# Mutating a nanobody against a Flexistipes phosphoesterase

The target was a phosphoesterase from Flexistipes, possibly a single domain of it.

Target sequence: MRILIISDTHTDSIKKLPKKILAELSKADLVVHAGDYTDFRLYKELEEVAASFAGIKGNMDMQTEFQSVPDKMDFECGNYKIGISHGSGAPHNIISRLMYLHEATDIIIFGHTHSPAHEKVNGKTFINPGSLSQNRWRNDKTYAILEIDNGSYDLQIKNVEE

Starting nanobody, with both chains numbered sequentially: QVQLVETGGGLVQAGGSLRLSCVASGGDTNFNNEGWFRQAPGKERDFVAGILVRFGITYYQDSVKGRFTISRDNAKNTVYLQMNSLKPEDTAVYYCKAFRSAGSGTGPAYEVWGRGTLVTVSS

In silico complex, binder last:
Amino acid sequence: MRILIISDTHTDSIKKLPKKILAELSKADLVVHAGDYTDFRLYKELEEVAASFAGIKGNMDMQTEFQSVPDKMDFECGNYKIGISHGSGAPHNIISRLMYLHEATDIIIFGHTHSPAHEKVNGKTFINPGSLSQNRWRNDKTYAILEIDNGSYDLQIKNVEE
Amino acid sequence: QVQLVETGGGLVQAGGSLRLSCVASGGDTNFNNEGWFRQAPGKERDFVAGILVRFGITYYQDSVKGRFTISRDNAKNTVYLQMNSLKPEDTAVYYCKAFRSAGSGTGPAYEVWGRGTLVTVSS
Repeated sequence: MRILIISDTHTDSIKKLPKKILAELSKADLVVHAGDYTDFRLYKELEEVAASFAGIKGNMDMQTEFQSVPDKMDFECGNYKIGISHGSGAPHNIISRLMYLHEATDIIIFGHTHSPAHEKVNGKTFINPGSLSQNRWRNDKTYAILEIDNGSYDLQIKNVEE
Repeated sequence: QVQLVETGGGLVQAGGSLRLSCVASGGDTNFNNEGWFRQAPGKERDFVAGILVRFGITYYQDSVKGRFTISRDNAKNTVYLQMNSLKPEDTAVYYCKAFRSAGSGTGPAYEVWGRGTLVTVSS
């Protein structure tokens, strides 16, 4: 199974996403968005074009239509228990909050910090795809490709400029 | 043309349980997403629970987490909502929704709603 993981897109249209993302959307079995779209039009466009879409909302997703969007998801894939949430709040204790929120998981996918991460803490794997938006802290736009087989996974965090 | 029919509503005392069913029929029933929404008197229709059919991914509104469970029987084209520990504030008309994405390769995106089933929780 091929999973495209994106986050912190901060745009209103799928056409404003980098061309590499448009190509990856067509290949993915599942598209995960870890929050901060921040326009609901982008949420709907992703839902419409993806083969399957798992979108959660972030702290900047304040439009009324986001009331129908969950703030976390937990599921099983390839014998992995996977949790998705944005990680809203202060960055310094984000890992502790994510562990509490997703106690019964093997892999936690999050966003918020705009910083790509692939870390193992207390037996749990933490994945942040980074941000597809430009910001004053980072010049790189990144996304993740997670490929899951039974009992194994492969993760690539990629820069759209490569 | 796809139709969704909800059943299983009724009157129940607080702390009780109900199981809602939503049967899909007529046309292409290969949905990507299905879910439950509810509308209390004088309020907007709110999300309750959803399922991504292909992967069995479930997700819930915070107020129902741990009390409600969404599930699907693919052979019967039926989605369920098991409602436990019911409270008076759960009183609403419950609607089933199904969605098919264009990215599944079988035509344009569409969504369809059921007619709703009333759940009344008495104190």

All structures and effects described here came from comparing computed models of the complex, and none was measured.

## 1. Tyr59 to Met and Gly103 to Ile

Mutating the nanobody's Tyr59 to Met and Gly103 to Ile was expected to hurt. In CDR2, Tyr59 had rested against target Pro70 and Met73, while Gly103 in CDR3 had made a backbone hydrogen bond with target Glu48. The candidate could not be placed reliably on the target, so neither mutation could be singled out. The starting sequence remained the working design.

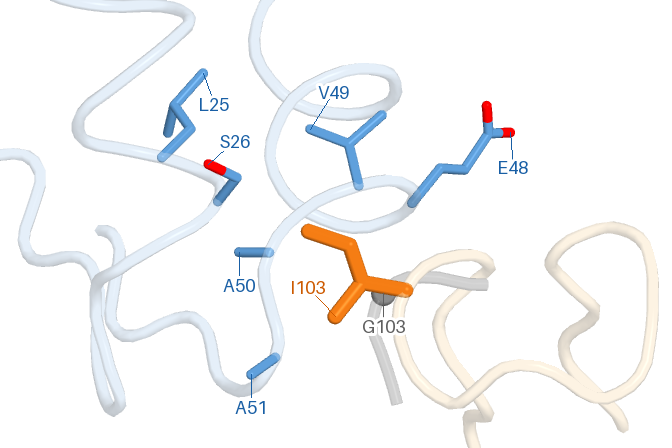
Gly103 to Ile beside target Glu48, Val49, Ala50 and Ala51, with the old residue gray, the new one orange and the target's residues blue. Here and below, any dashes link polar atoms that lie close in one sampled model; the discussion ignores those that don't recur across predictions.

## 2. Leu52 to Met and Phe55 to Tyr

The CDR2 mutations Leu52 to Met and Phe55 to Tyr also came out as likely to hurt, and were dropped. Leu52 had lain on target Phe53 and Ala54, and Phe55 on target Met1, Asp29, Leu30 and Ser52. Again the model found no convincing placement. A buried hydroxyl or a more flexible side chain might have unsettled this largely nonpolar patch.

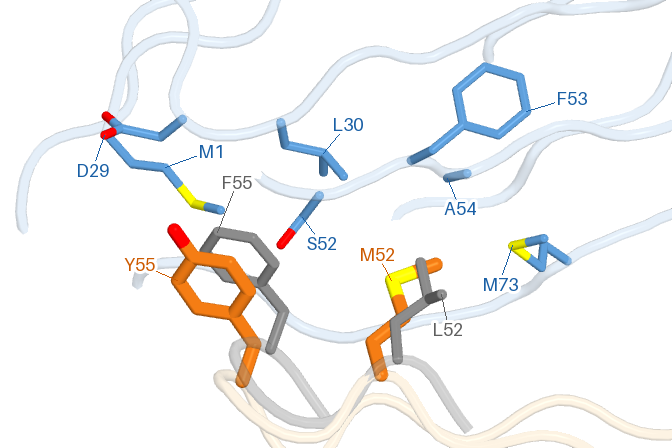
Leu52 to Met and Phe55 to Tyr near target Met1, Leu30, Ser52 and Phe53.

## 3. Phe55 to Ile

Phe55 to Ile was expected to make little difference. Isoleucine still reached target Met1, Leu30 and Ser52, though not Asp29. The nanobody's Arg54 lost its salt bridge to that aspartate, while its Asp62 gained one to target Lys72 and its Glu44 hydrogen-bonded to target Gln67. These exchanges may have cancelled out, and Phe55 stayed.

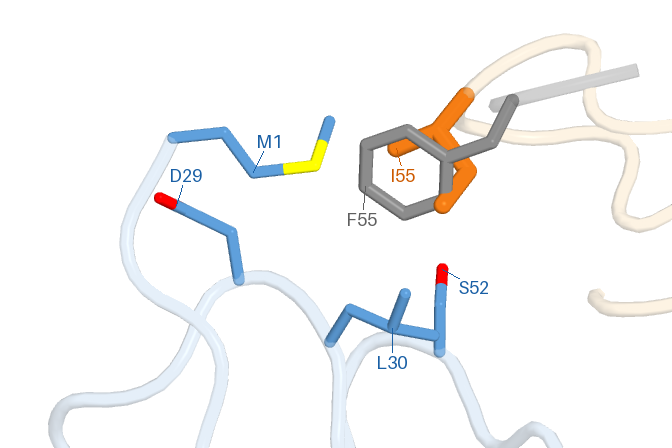
Phe55 to Ile among target Met1, Asp29, Leu30 and Ser52.

## 4. Asn33 to Gln and Ser104 to Arg

Together, Asn33 to Gln and Ser104 to Arg were expected to help, and both entered the working design. In CDR3, Ser104 had only grazed target Ala51. Arginine lay against that alanine, formed a salt bridge with target Asp29 and hydrogen-bonded to the backbone of Lys27 and Ala28, a natural fit for a long cationic side chain. Gln33 in CDR1 merely brushed target Glu47 and Phe53. The contacts pointed toward the arginine, although the pairing left that unproven.

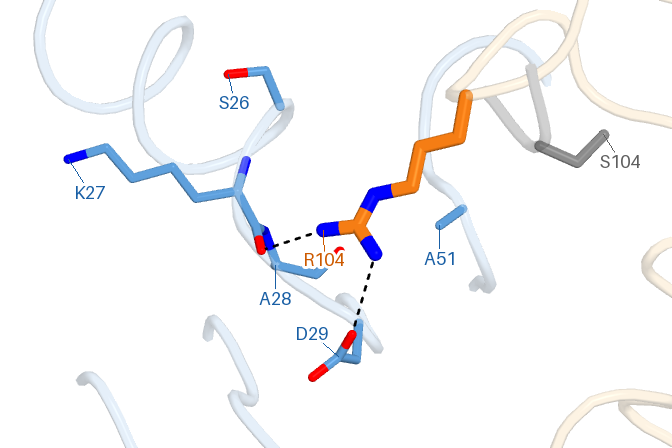
Ser104 to Arg with target Lys27, Ala28, Asp29 and Ala51.

## 5. Asn32 to Ser and Arg54 to Lys

Neither help nor harm was expected from Asn32 to Ser with Arg54 to Lys, and the working design stood. The shorter serine gave up CDR1's hydrogen bond to the backbone of target Ala51. Lysine scarcely reached target Asp29, where Arg54 had made a salt bridge, and the nanobody's Arg104 lost its own bridge to that residue. So little change after these losses suggested that the polar links were individually dispensable.

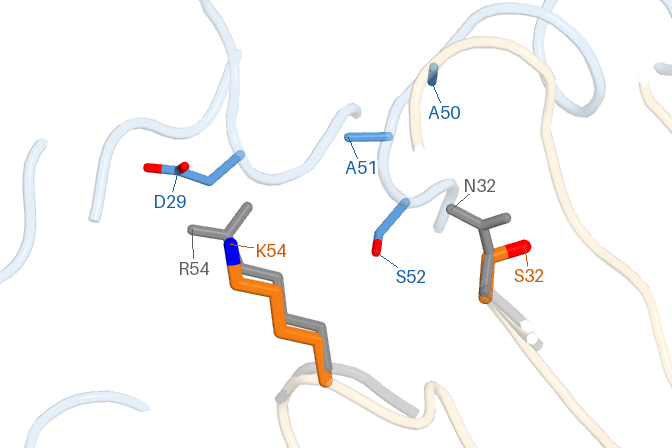
Asn32 to Ser and Arg54 to Lys near target Asp29 and Ala51.

## 6. Gln33 to Tyr and Phe99 to Leu

Gln33 to Tyr and Phe99 to Leu looked neutral as a pair and were not retained. Tyr33 found no lasting partner, but the glutamine had offered little to lose. In CDR3, Phe99 had covered Glu47 and Glu48 on a target helix, and leucine kept only Glu47. A new backbone hydrogen bond from the nanobody's Gly103 to target Val49 may have compensated.

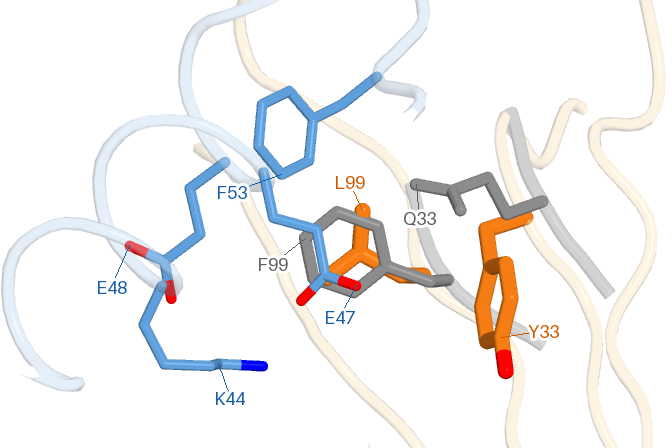
Gln33 to Tyr and Phe99 to Leu near target Glu47, Glu48 and Phe53.

## 7. Tyr59 to Arg and Phe99 to Tyr

The candidate carrying Tyr59 to Arg and Phe99 to Tyr was expected to hurt binding and was set aside. The nanobody shifted on the target. Arg59 formed a salt bridge with target Glu47 and kept Pro70 but left Met73, while Tyr99 hydrogen-bonded to the backbone of target Glu48 and left Glu47. The new polar bonds apparently did not repay the disturbed packing.

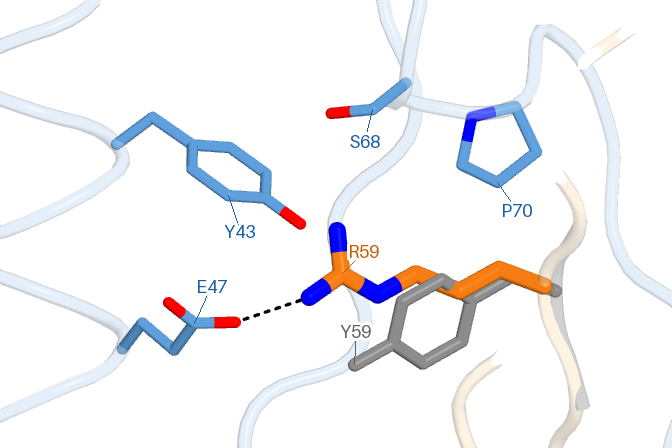
Tyr59 to Arg with target Glu47, Ser68 and Pro70, the old nanobody laid onto the new pose.

## 8. Leu52 to Val and Ala102 to Arg

Leu52 to Val with Ala102 to Arg was expected to help greatly, and this became the working design. The smaller valine only skimmed target Ser52 and Phe53, whereas leucine had pressed on Phe53. Arg102 kept the alanine's backbone hydrogen bond to target Glu48. Elsewhere, the nanobody's Ile57 gained target Met73, and its Lys65 no longer sat near the like-charged target Lys72. Valine may have let CDR2 settle, and arginine may have suited the acidic helix, but the contacts hardly explained so large a gain.

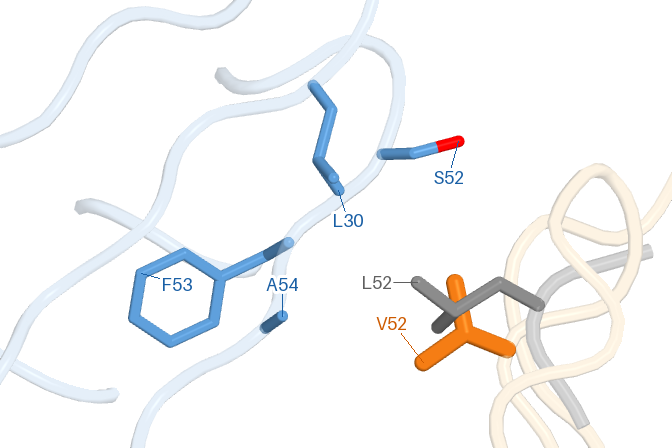
Leu52 to Val facing target Leu30, Ser52, Phe53 and Ala54.

## 9. Asn32 to Ser and Gln33 to Tyr

Changing Asn32 to Ser and Gln33 to Tyr had no clear predicted effect, so neither was kept. Serine again lost the hydrogen bond to target Ala51. Gln33 had by now bonded to the backbone of target Phe53; tyrosine preserved that link, added one to the backbone of Glu47 and leaned on both residues. Gain and loss may have balanced.

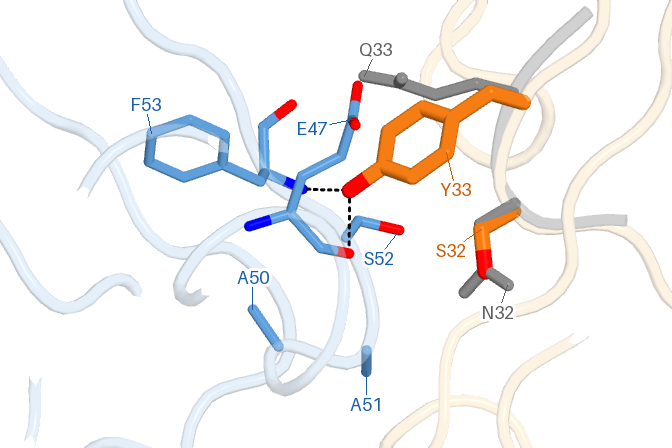
Asn32 to Ser and Gln33 to Tyr along target Glu47, Ala51 and Phe53.

## 10. Ile57 to Leu

Ile57 to Leu, in CDR2, was expected to hurt badly and was discarded. Both isomers contacted target Met73 and Phe75, although with leucine the nanobody's Lys65 again approached target Lys72. That seemed too little to account for the drop. Isoleucine's branching close to the backbone may have mattered for the fit or for the loop's shape.

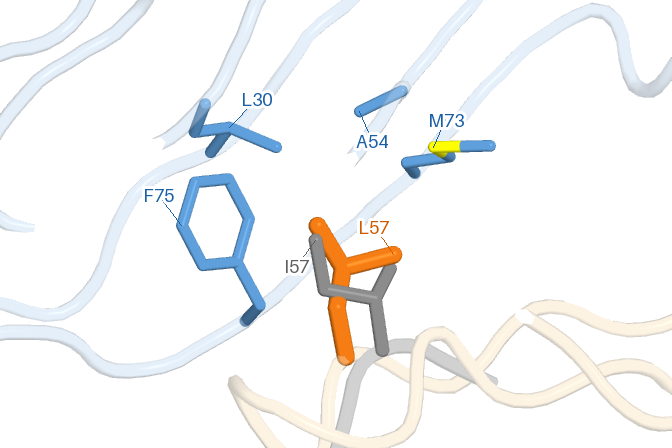
Ile57 to Leu against target Met73 and Phe75.

## 11. Val52 to Leu and Arg104 to Ser

Reverting Val52 to Leu and Arg104 to Ser was expected to hurt, so the working design held. Arg104 had no persistent partner in that design's model, and serine now sat on target Ala51. Leucine pressed on target Ser52, but the nanobody moved: its Phe55 lost target Leu30, its Ile57 lost Met73, and framework residues made new contacts around target Gln67 and Ser68. This fitted the idea that valine seated CDR2 better, without isolating it.

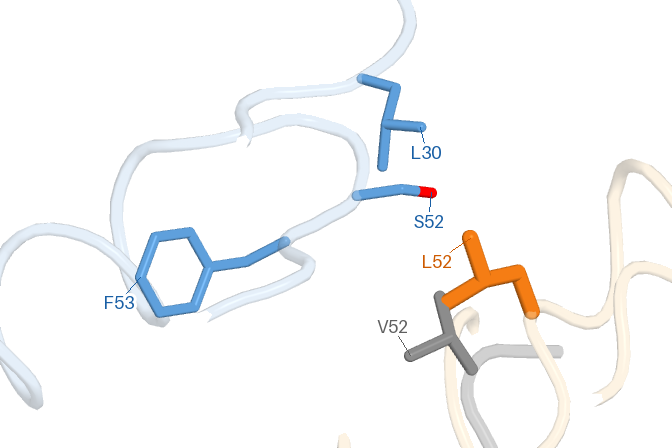
Val52 to Leu beside target Leu30, Ser52 and Phe53.

## 12. Phe55 to Met and Ser101 to Ile

Severe harm was expected from Phe55 to Met with Ser101 to Ile, and the pair went no further. Phe55 had occupied the patch around target Met1 and Leu30. In CDR3, Ser101 had rested on target Glu48 and hydrogen-bonded to the backbone of Ala50, which an isoleucine side chain could not do. With both loops altered, no dependable complex emerged.

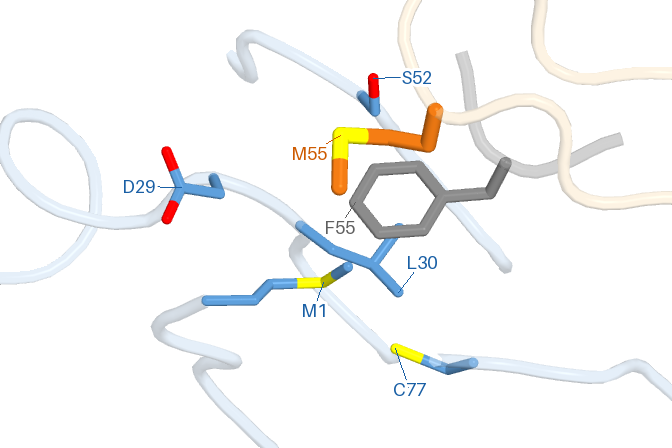
Phe55 to Met near target Met1, Asp29, Leu30 and Ser52.

## 13. Gly103 to Val and Arg104 to Phe

Gly103 to Val and Arg104 to Phe were expected to hurt substantially and were left behind. Valine spread across target Val49, Ala50 and Ala51, and phenylalanine also met Ala51, where the old residues had made only faint or passing contact. The extra packing thus brought no predicted benefit. Given the earlier candidate with Ile103, the loop may have needed glycine's flexibility, though neither substitution was tested alone.

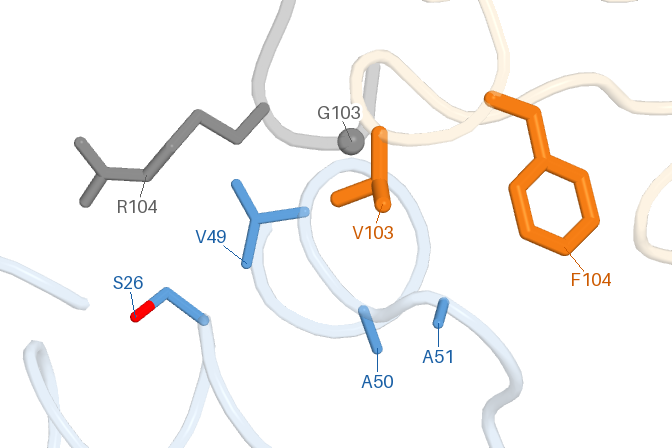
Gly103 to Val and Arg104 to Phe by target Val49, Ala50 and Ala51.

## 14. Tyr59 to Trp

Tyr59 to Trp was expected to help and joined the working design. Tryptophan retained the contacts with target Pro70 and Met73 and added a hydrogen bond to the backbone of Ser68. The nanobody's Gln33 also gained a bond to target Glu47, and its Arg54 reached target Met1. The indole probably suited this site by supplying a donor while preserving a flat aromatic face, which methionine and arginine had lacked.

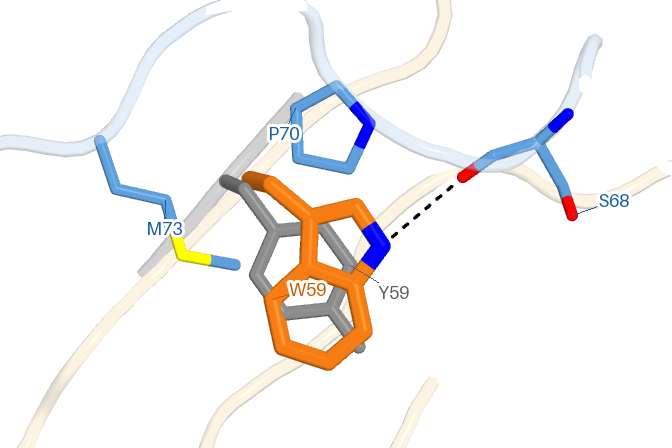
Tyr59 to Trp with target Ser68, Pro70 and Met73.

## 15. Phe55 to Leu

On its own, Phe55 to Leu was expected to hurt a great deal, and phenylalanine stayed. Leucine held only target Met1, giving up Asp29, Leu30 and Ser52, and the nanobody's Gln33 lost target Glu47. Since isoleucine had kept most of this patch in an earlier background, shape and coverage seemed to matter more than simply being hydrophobic.

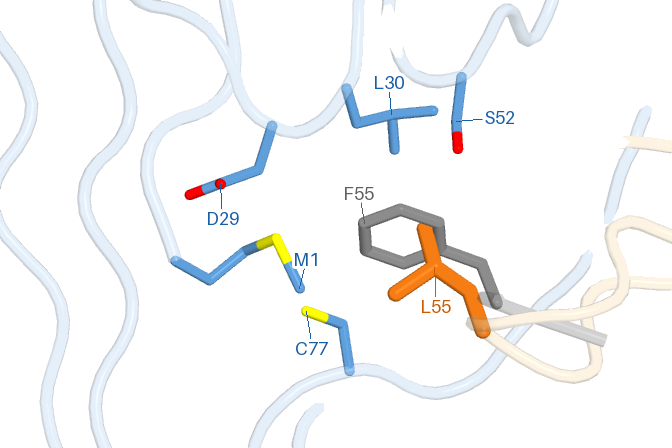
Phe55 to Leu among target Met1, Asp29, Leu30 and Ser52.

## 16. Asn32 to Ser and Phe99 to Leu

Asn32 to Ser combined with Phe99 to Leu was expected to help, and both were carried forward. As before, serine lost the bond to target Ala51 and leucine kept target Glu47 but not Glu48. The nanobody's Arg102 also lost a salt bridge it had acquired with Glu48. Its Glu111, however, now paired with target Lys44, despite approaching the like-charged Glu47. That bridge may have contributed, but the contacts did not clearly explain the gain. Each mutation had previously appeared in neutral pairs, so context probably mattered.

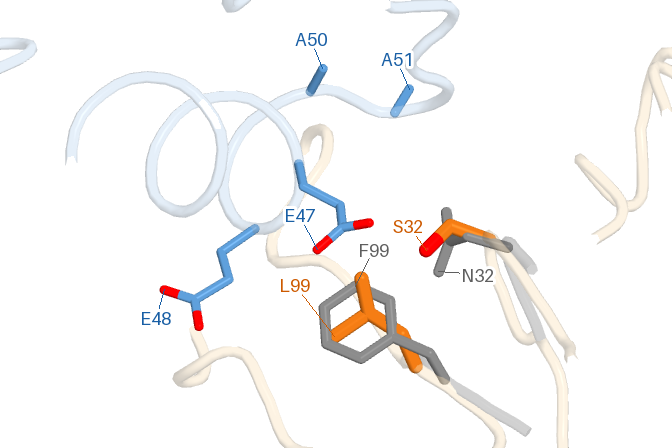
Asn32 to Ser and Phe99 to Leu near target Glu47, Glu48 and Ala51.

## 17. Phe55 to Asn and Arg104 to Ser

Phe55 to Asn with Arg104 to Ser was expected to hurt heavily and was not adopted. The small, polar asparagine left only a trace of contact with target Met1. Arg104 had regained its links to target Lys27, Ala28 and Asp29, and serine reproduced none of them. The nanobody shifted, plausibly because both loops had lost their hold around target Asp29.

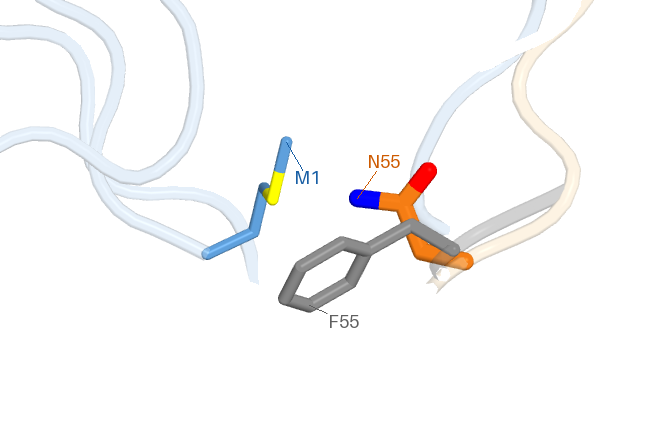
Phe55 to Asn near target Met1, the old nanobody laid onto the new pose.

## The final design and what the target favored

Candidate 16 was the best overall, with a confidently modelled interface and a large predicted improvement over the start. It carried Asn32 to Ser, Asn33 to Gln, Leu52 to Val, Tyr59 to Trp, Phe99 to Leu, Ala102 to Arg and Ser104 to Arg.

Final sequence: QVQLVETGGGLVQAGGSLRLSCVASGGDTNFSQEGWFRQAPGKERDFVAGIVVRFGITWYQDSVKGRFTISRDNAKNTVYLQMNSLKPEDTAVYYCKALRSRGRGTGPAYEVWGRGTLVTVSS

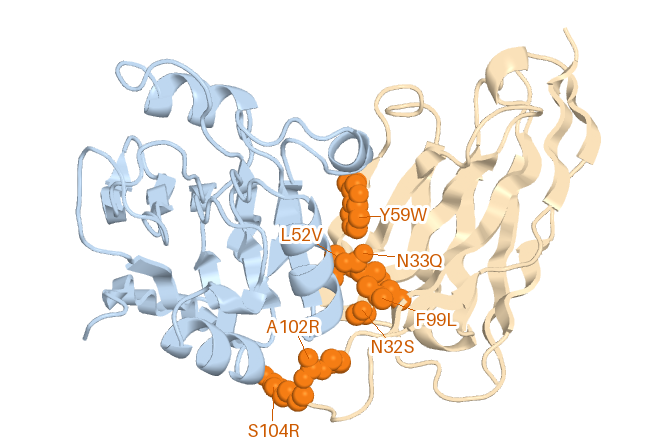
The final complex, with the target pale blue, the nanobody pale orange and side chains that differ from the start as orange spheres.

The predictions favored closely fitted hydrophobic side chains in CDR2: Phe55 over target Met1, Leu30 and Ser52, Ile57 against Leu30, Met73 and Phe75, and Trp59 on Pro70 and Met73 with a bond to Ser68. These positions had the clearest support from single mutations. The smaller Val52 was favored beside them, though only in paired changes.

In CDR3, the models favored Ser101, Arg102 and Gly103 hydrogen-bonding along the target backbone from Glu48 to Ala50, with Arg104 reaching toward target Asp29. Nanobody positions 32, 33 and 99 appeared more tolerant.

The predictions argued against leucine at nanobody positions 55 and 57 and, less directly, against polar residues at 55, loss of the ring at 59, and branched hydrophobic residues at 101 or 103. Added contacts were not enough when they came with disturbed CDR2 packing.